Interviewer: The site on the target, Hydrolase Nlp/P60, mixes aromatic rings, hydroxyls and positive charges, much of it on loops. How does a nanobody complement that?

The target is: MKKQLTALLLATTVTFSVGALTAEQALAASNATIVSGVNFRKAPNTDSATYGLLKTGAKVDILDKVNNYWYKVRDDQGRVGYISTSSKYVRTDGSGGSTPNGGGSSNSGGSSNGGSTSKPSTGNNSEIVNKVIAAGKKYMGTPYEFGSDRSNTRTFDCSDFTRQAFKEGAGITLPSDSRGQAAYVKSLGGTTTDWHKLKPGDLMFFMDYKGTKASAYPSDKSNQRISHVGIYLGDGKILHTFSKASGGVRIDSIAGKHWEYRFAFGGSPLK

The starting nanobody is: QVQLQESGGGLVQPGGSLRLSCAASGTLDNILELGWYRQAPGKERELVASITVDGDTLYAESVEGRFTISRDNVKNTLYLQMNSLKPEDTAMYYCRDELRGSWGQGTQVTVSS

Folding the sequences together gives this model.
């Protein structure tokens, strides 16, 4: 039988005898009310599973506005999930719900003089990748248009979206279509045909849609014609746009879906 | 190459219903997104509704609540259920493979008193 001496030490910390306070704090927070039944999803996309429907009159605590289309909320049972930002479904109560202030920032000034010419800088790429993904998420819900006008952001096709995200987040201009982007990424090297090896910010390139079943697709993915591109987010998720009916720019799961079977190759468009 | 063929058009009174069908030469599972379009005399072809293999749907504002797009994998057929028809719904109706841009031949819907 294990001795719970560590529990006794924690019990002597009077500052942690606030179990009733923590329960009370969890029950007290609410800054919005559901005004029409809305799906309570486990991730900020229409592909994710739901906890169920939040009914009219339900109280929620908006924890974050993930983008123009999704609130991160906590329900009255303490579950954390995502709902539409549309005022059709949710009314904010107008008082509370200030975002937490960040702690003090520490600026450790480092002197930096000349970079290594023999090594890629993954540190710079990580910061750039975060900016690219943030830029792309800003456009979630933007309508799909095949052959969209690259000079504006009112609509996207798959490659216009990726091009815009990398222009804003990384300051680079990708080729205008998915095949050009695929050729560019391949020219940089370091590509893989195994999407499980991709890192966040890598571009994913897909062959033509041939159906929802794995058996419709060749086992050898090499030399396939590219017809679609998106941004890998990590955790088996892609940020992309591919059709009018799918609701525009969105996040999809790859595993067990035609996205997995269509995947040809991927890699970073960053040098 | 996928070939598409519409059927189920006809003459109907205002307030009536029709069900359009679209058959593909192969399985519908091979088509990522299917759409219904219509073209009234003297007008441009316009989107009416579309549906993905995952069941995502989009409707034109003018038909939302009255029309329902669906696909039946058993019958291998795309449908457009049109209820509460109005004279302004009179048009040639087409199904389309949205990814490949292939069109059907069309079926006429006429709504008149």
């Amino acid at each position: 039988m294990k001795k719970q001496l560590t529990a006794l030490l924690l019990a002597t910390t009077v500052t942690f005898s606030v179990g009733a306070l923590t329960a009370e704090q969890a029950l007290a927070a609410s800054n919005a009310t559901i005004v029409s039944g809305v799906n309570f999803r486990k991730a900020p996309n229409t592909d994710s599973a739901t906890y169920g429907l939040l009914k009219t009159g339900a109280k929620v605590d908006i924890l974050d506005k993930v983008n123009n289309y999704w609130y991160k909320v906590r329900d009255d049972q303490g579950r954390v999930g995502y709902i539409s930002t549309s005022s059709k479904y949710v009314r904010t109560d107008g008082s509370g719900g200030s975002t937490p202030n960040g702690g003090g920032s520490s600026n450790s000034g480092g002197s930096s003089n000349g970079g290594s010419t023999s090594k890629p800088s993954t540190g710079n790429n990580s910061e750039i990748v975060n900016k690219v993904i943030a830029a792309g998420k800003k456009y979630m819900g933007t309508p799909y248009e095949f052959g969209s006008d690259r000079s504006n952001t009112r609509t996207f096709d798959c490659s216009d979206f990726t091009r815009q995200a990398f222009k804003e987040g990384a300051g680079i201009t990708l080729p205008s279509d998915s095949r050009g982007q695929a050729a560019y990424v391949k020219s940089l090297g370091g590509t893989t045909t195994d999407w499980h090896k991709l890192k966040p910010g890598d571009l994913m390139f897909f062959m033509d849609y041939k159906g929802t079943k794995a058996s419709a697709y060749p086992s050898d993915k090499s030399n396939q014609r590219i017809s679609h591109v998106g941004i890998y987010l990590g955790d088996g998720k892609i940020l992309h746009t591919f059709s009018k009916a799918s609701g525009g720019v969105r996040i999809d799961s790859i595993a067990g879906k035609h996205w997995e079977y269509r995947f040809a190759f991927g890699g970073s468009p960053l040098k | 190459q996928v070939q598409l063929q519409e059927s189920g058009g006809g003459l109907v009174q205002p307030g009536g219903s029709l069900r359009l069908s679209c058959a593909a030469s192969g399985t519908l599972d091979n088509i990522l997104e299917l759409g219904w379009y219509r073209q009234a005399p003297g007008k441009e072809r316009e989107l009416v509704a579309s549906i993905t293999v995952d069941g995502d749907t989009l409707y034109a504002e003018s038909v939302e609540g009255r029309f329902t797009i669906s696909r039946d994998n058993v019958k291998n057929t795309l449908y457009l259920q049109m209820n509460s028809l109005k004279p302004e719904d009179t048009a040639m109706y087409y199904c389309r493979d949205e990814l490949r841009g292939s069109w059907g031949q069309g079926t006429q819907v006429t709504v008149s008193s």

Designer: All structures and outcomes here are computed, not measured. Numbering is sequential along each chain. The binder's CDR1 meets target Y209, T212 and F242, its CDR2 rests on the K244–S246 helix and reaches R250, and its CDR3 touches Y209.

Interviewer: Is N30→T with S50→Y a neutral step for binding?

Designer: No, it's predicted to be highly detrimental. Binder N30 only grazes target Y209–G211, and binder S50 grazes A245. Tyrosine may crowd the helix, but no reliable pose emerges to show it.

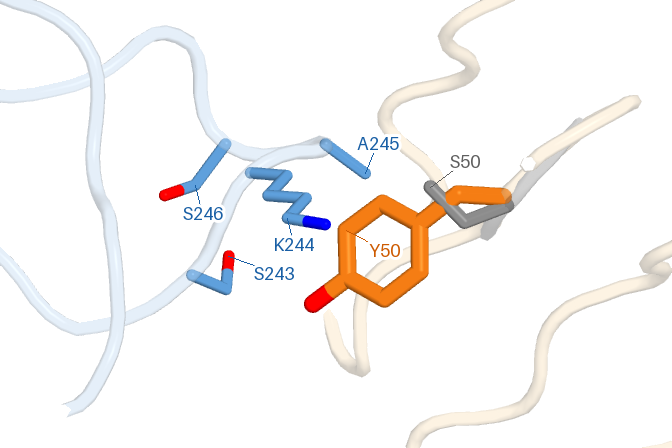
S50→Y overlaid on the earlier pose near target S243–S246, with the old side chain gray, the new orange and the target blue. Here and below, any dashes link polar atoms that lie close in one sampled model; the text goes by what most predictions agree on, which may be fewer bonds.

Interviewer: What do N30→D and L58→A do to affinity?

Designer: They reduce predicted affinity. Binder L58 in CDR2 lies against target K244 and A245, and alanine would offer less nonpolar surface. The variant's pose is uncertain, though, and either edit could matter.

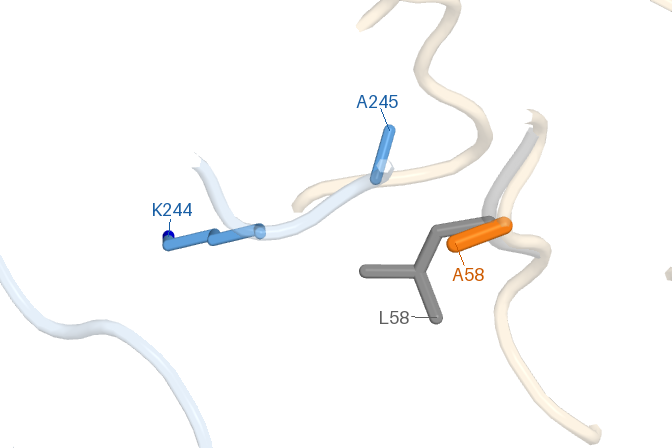
L58→A overlaid on the earlier pose, with target K244 and A245.

Interviewer: Do N30→F, T52→F and R100→M strengthen or weaken binding?

Designer: They're predicted to weaken it greatly, with no dependable pose. Binder T52 sits against target A245 and S246, where a ring may not fit. Methionine also can't replace binder R100's hydrogen bond to the Y209 backbone.

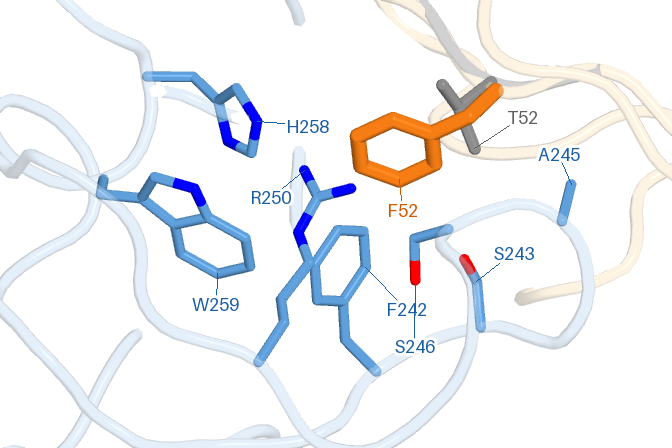
T52→F overlaid on the earlier pose, with target F242, A245 and S246.

Interviewer: Could N30→S with D56→F cost the binder some grip?

Designer: No, the modelled grip tightens, and this becomes the baseline. Binder S30 remains peripheral. F56 gives up the salt bridge to target R250 but lies against F242, A245, S246 and R250. That broader packing may outweigh the losses, which include binder E33's hydrogen bond to S243, although neither edit is isolated.

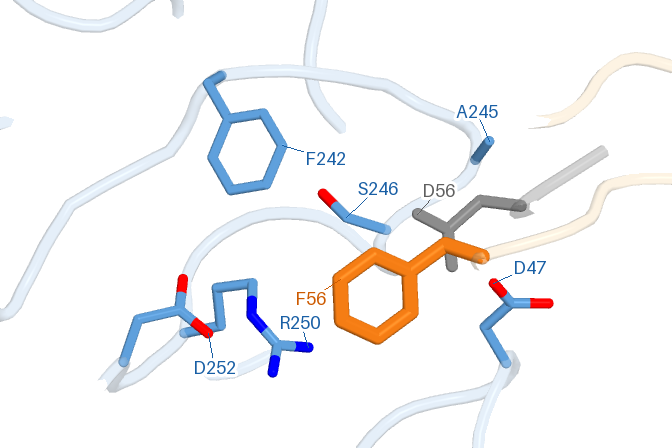
D56→F, with target F242, A245, S246 and R250.

Interviewer: Is L32→I with F56→W neutral?

Designer: No, it's very detrimental in the prediction. Binder L32 in CDR1 rests on target Y209. Isoleucine branches nearer the backbone and tryptophan is bulkier than phenylalanine, so either might fit poorly, but there's no trustworthy pose to check.

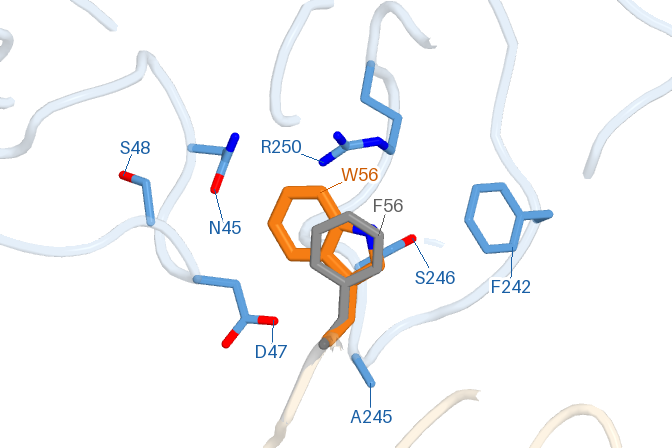
F56→W overlaid on the earlier pose, with target F242, A245, S246 and R250.

Interviewer: What do D54→N and T57→I do to affinity?

Designer: Computed affinity falls sharply, and the pose is unresolved. In the baseline's CDR2, D54 hydrogen-bonds to target H258, while T57 just brushes A245. Neutral asparagine may partner histidine less well, though isoleucine could share the blame.

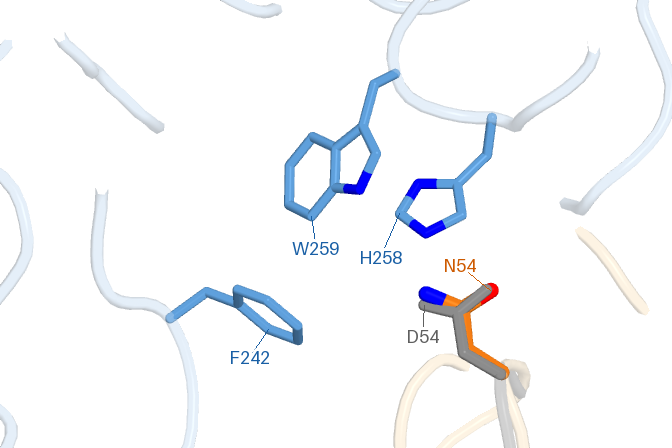
D54→N overlaid on the earlier pose, with target F242, H258 and W259.

Interviewer: Does L32→F strengthen or weaken binding?

Designer: It's predicted to strengthen it, and joins the baseline. The pose shifts, and where leucine touched only target Y209, phenylalanine also reaches F242 and H258. This edit comes alone, so it earns the credit, probably because its flat ring suits that aromatic cluster.

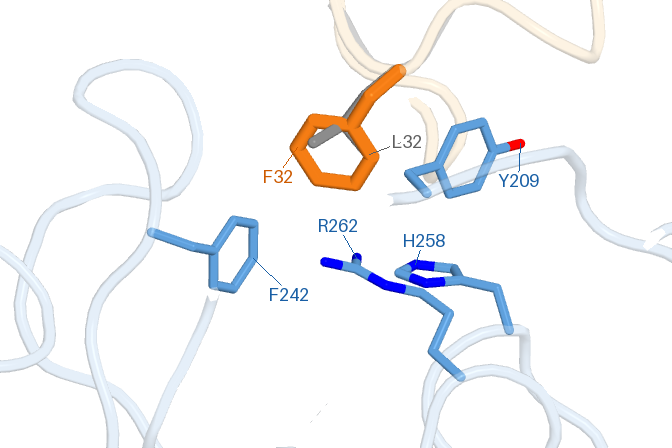
L32→F, with target Y209, F242 and H258.

Interviewer: Could F56→D, Y59→F and L99→S loosen the grip?

Designer: No, the predicted grip tightens, and all three carry forward. In a shifted pose, binder D56 regains the salt bridge to target R250 and still touches A245 and S246. Binder positions 59 and 99 make no lasting contact before or after. Perhaps the charge pair is preferable once F32 covers target F242, but the edits can't be separated.

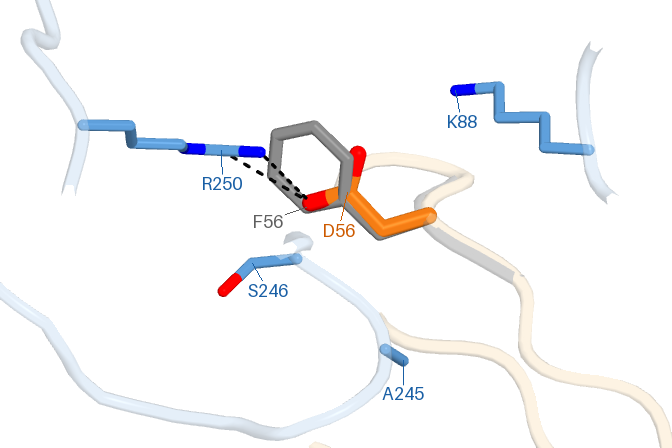
F56→D with the old binder overlaid on the new pose, beside target A245, S246 and R250.

Interviewer: Is the combination of I31→W, D56→Y and L58→V neutral?

Designer: No, it's predicted to be strongly detrimental. Binder W31, like isoleucine, only skims target Y209. Y56 adds packing on F242 and R250 but trades the salt bridge for a hydrogen bond. The shorter V58 loses K244, and binder V53 leaves T212 as the pose moves. Those losses may outweigh the new packing.

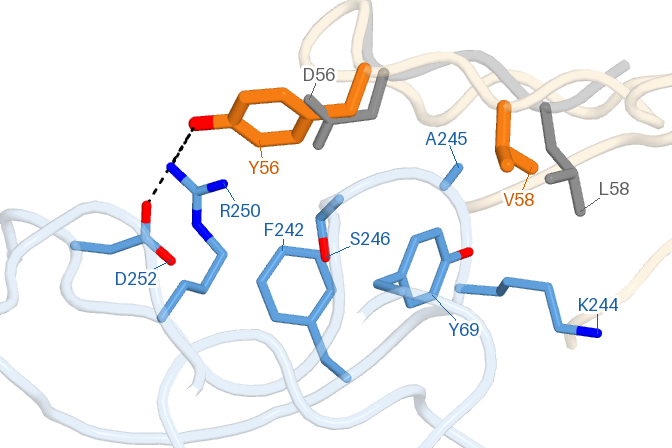
D56→Y and L58→V, with target F242, K244–S246 and R250.

Interviewer: What does D29→S do to affinity?

Designer: It lowers predicted affinity. Binder D29 in CDR1 rests on target T212 and hydrogen-bonds to both its side chain and backbone. Serine keeps only the backbone bond to Y209, and binder V53 also slips off T212. The carboxylate seems to anchor this loop.

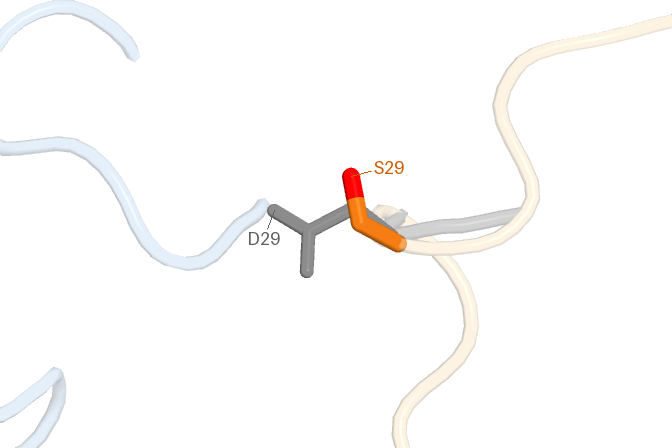
D29→S with the old binder overlaid on the new pose, and no target residue near enough to draw.

Interviewer: Do F32→N and D54→W strengthen or weaken binding?

Designer: They're predicted to weaken it substantially. Binder N32 scarcely reaches target Y209 and R262. W54 loses aspartate's bond to H258, but hydrogen-bonds to Y209 and contacts Y209, F242 and H258 in a different pose. Covering the cluster from another position apparently doesn't compensate.

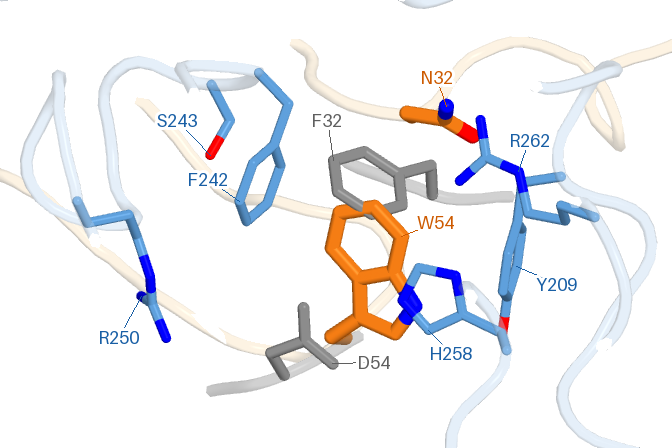
D54→W and F32→N, with target Y209, F242, H258 and R262.

Interviewer: Could D29→E with S30→D cost some grip?

Designer: Yes, the modelled grip loosens. Binder D30 stays marginal. E29 keeps the bonds to target Y209 and the T212 side chain, but loses the T212 backbone, and V53 again leaves T212. Glutamate may be too long, so charge alone may not suffice.

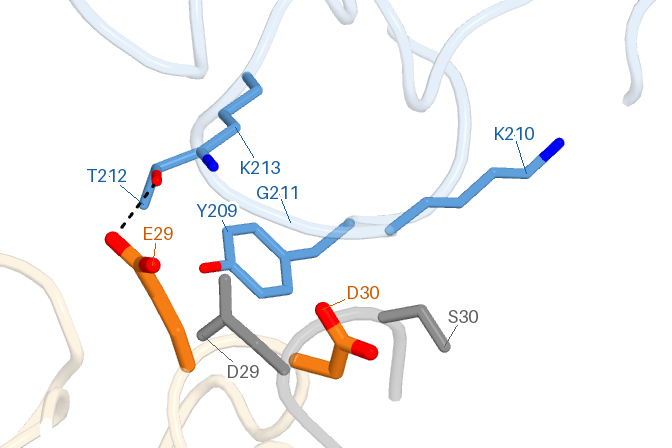
D29→E and S30→D, with target Y209–K213.

Interviewer: Is F32→G with L58→F neutral?

Designer: No, the predicted loss is large. Binder G32 has no side chain for the aromatic cluster, while F58 touches target K244 and A245 as leucine did. The shifted binder regains contacts through E33 and T52 but loses others, including D54's bond to H258. The missing ring is the likelier cause.

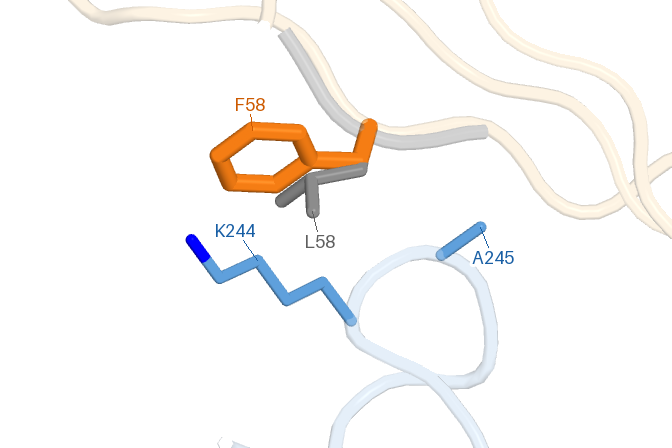
L58→F with the old binder overlaid on the new pose, beside target K244 and A245.

Interviewer: What do D29→N and I31→M do to affinity?

Designer: Predicted affinity drops. Binder M31 stays at the fringe of target Y209. N29 has aspartate's length without its charge, and it too loses the bond to the T212 backbone, perhaps because an amide is a weaker acceptor. The pose shifts, and binder L58 leaves K244.

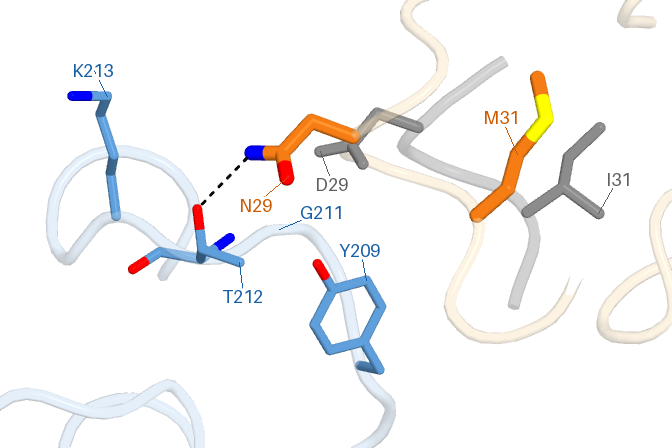
D29→N and I31→M, with target Y209 and G211–K213.

Interviewer: Do F32→M, D56→G and T57→P strengthen or weaken binding?

Designer: They're predicted to weaken it. Binder M32 keeps the cluster and adds target W259, and D54 gains contacts as the pose shifts. But G56 forfeits the R250 salt bridge and P57 loses its slight touch on A245. The lost charge pair may matter, as may an altered CDR2 backbone.

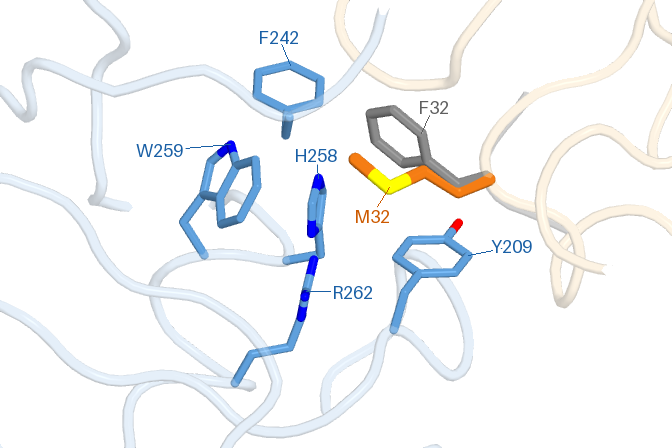
F32→M with the old binder overlaid on the new pose, beside target Y209, F242, H258 and W259.

Interviewer: Which design comes out best overall?

Designer: The baseline carrying N30→S, L32→F, Y59→F and L99→S, with D56 restored. Its predicted binding is far better than the start's, with moderate confidence in the interface.

Its sequence is: QVQLQESGGGLVQPGGSLRLSCAASGTLDSIFELGWYRQAPGKERELVASITVDGDTLFAESVEGRFTISRDNVKNTLYLQMNSLKPEDTAMYYCRDESRGSWGQGTQVTVSS

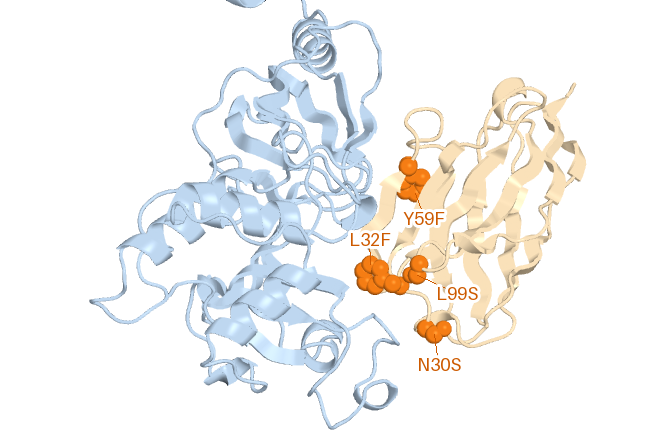
The final complex, with the target pale blue, the binder pale orange and side chains that differ from the start as orange spheres.

Interviewer: So what does this target want from a binder?

Designer: The predictions favor phenylalanine at binder position 32, against target Y209, F242 and H258, and aspartate at 29, bonding to T212. Single edits support both. Less directly, they favor binder D54 facing H258, V53 against Y209 and T212, and L58 on K244 and A245. Binder position 56 ends as aspartate paired with R250, though phenylalanine also features in an improved design.

They argue against changing the length or charge at binder position 29, or putting a small side chain at 32. Large rings at 50, 52 or 54, and tryptophan or tyrosine at 56, also look risky, though each appears only alongside other edits.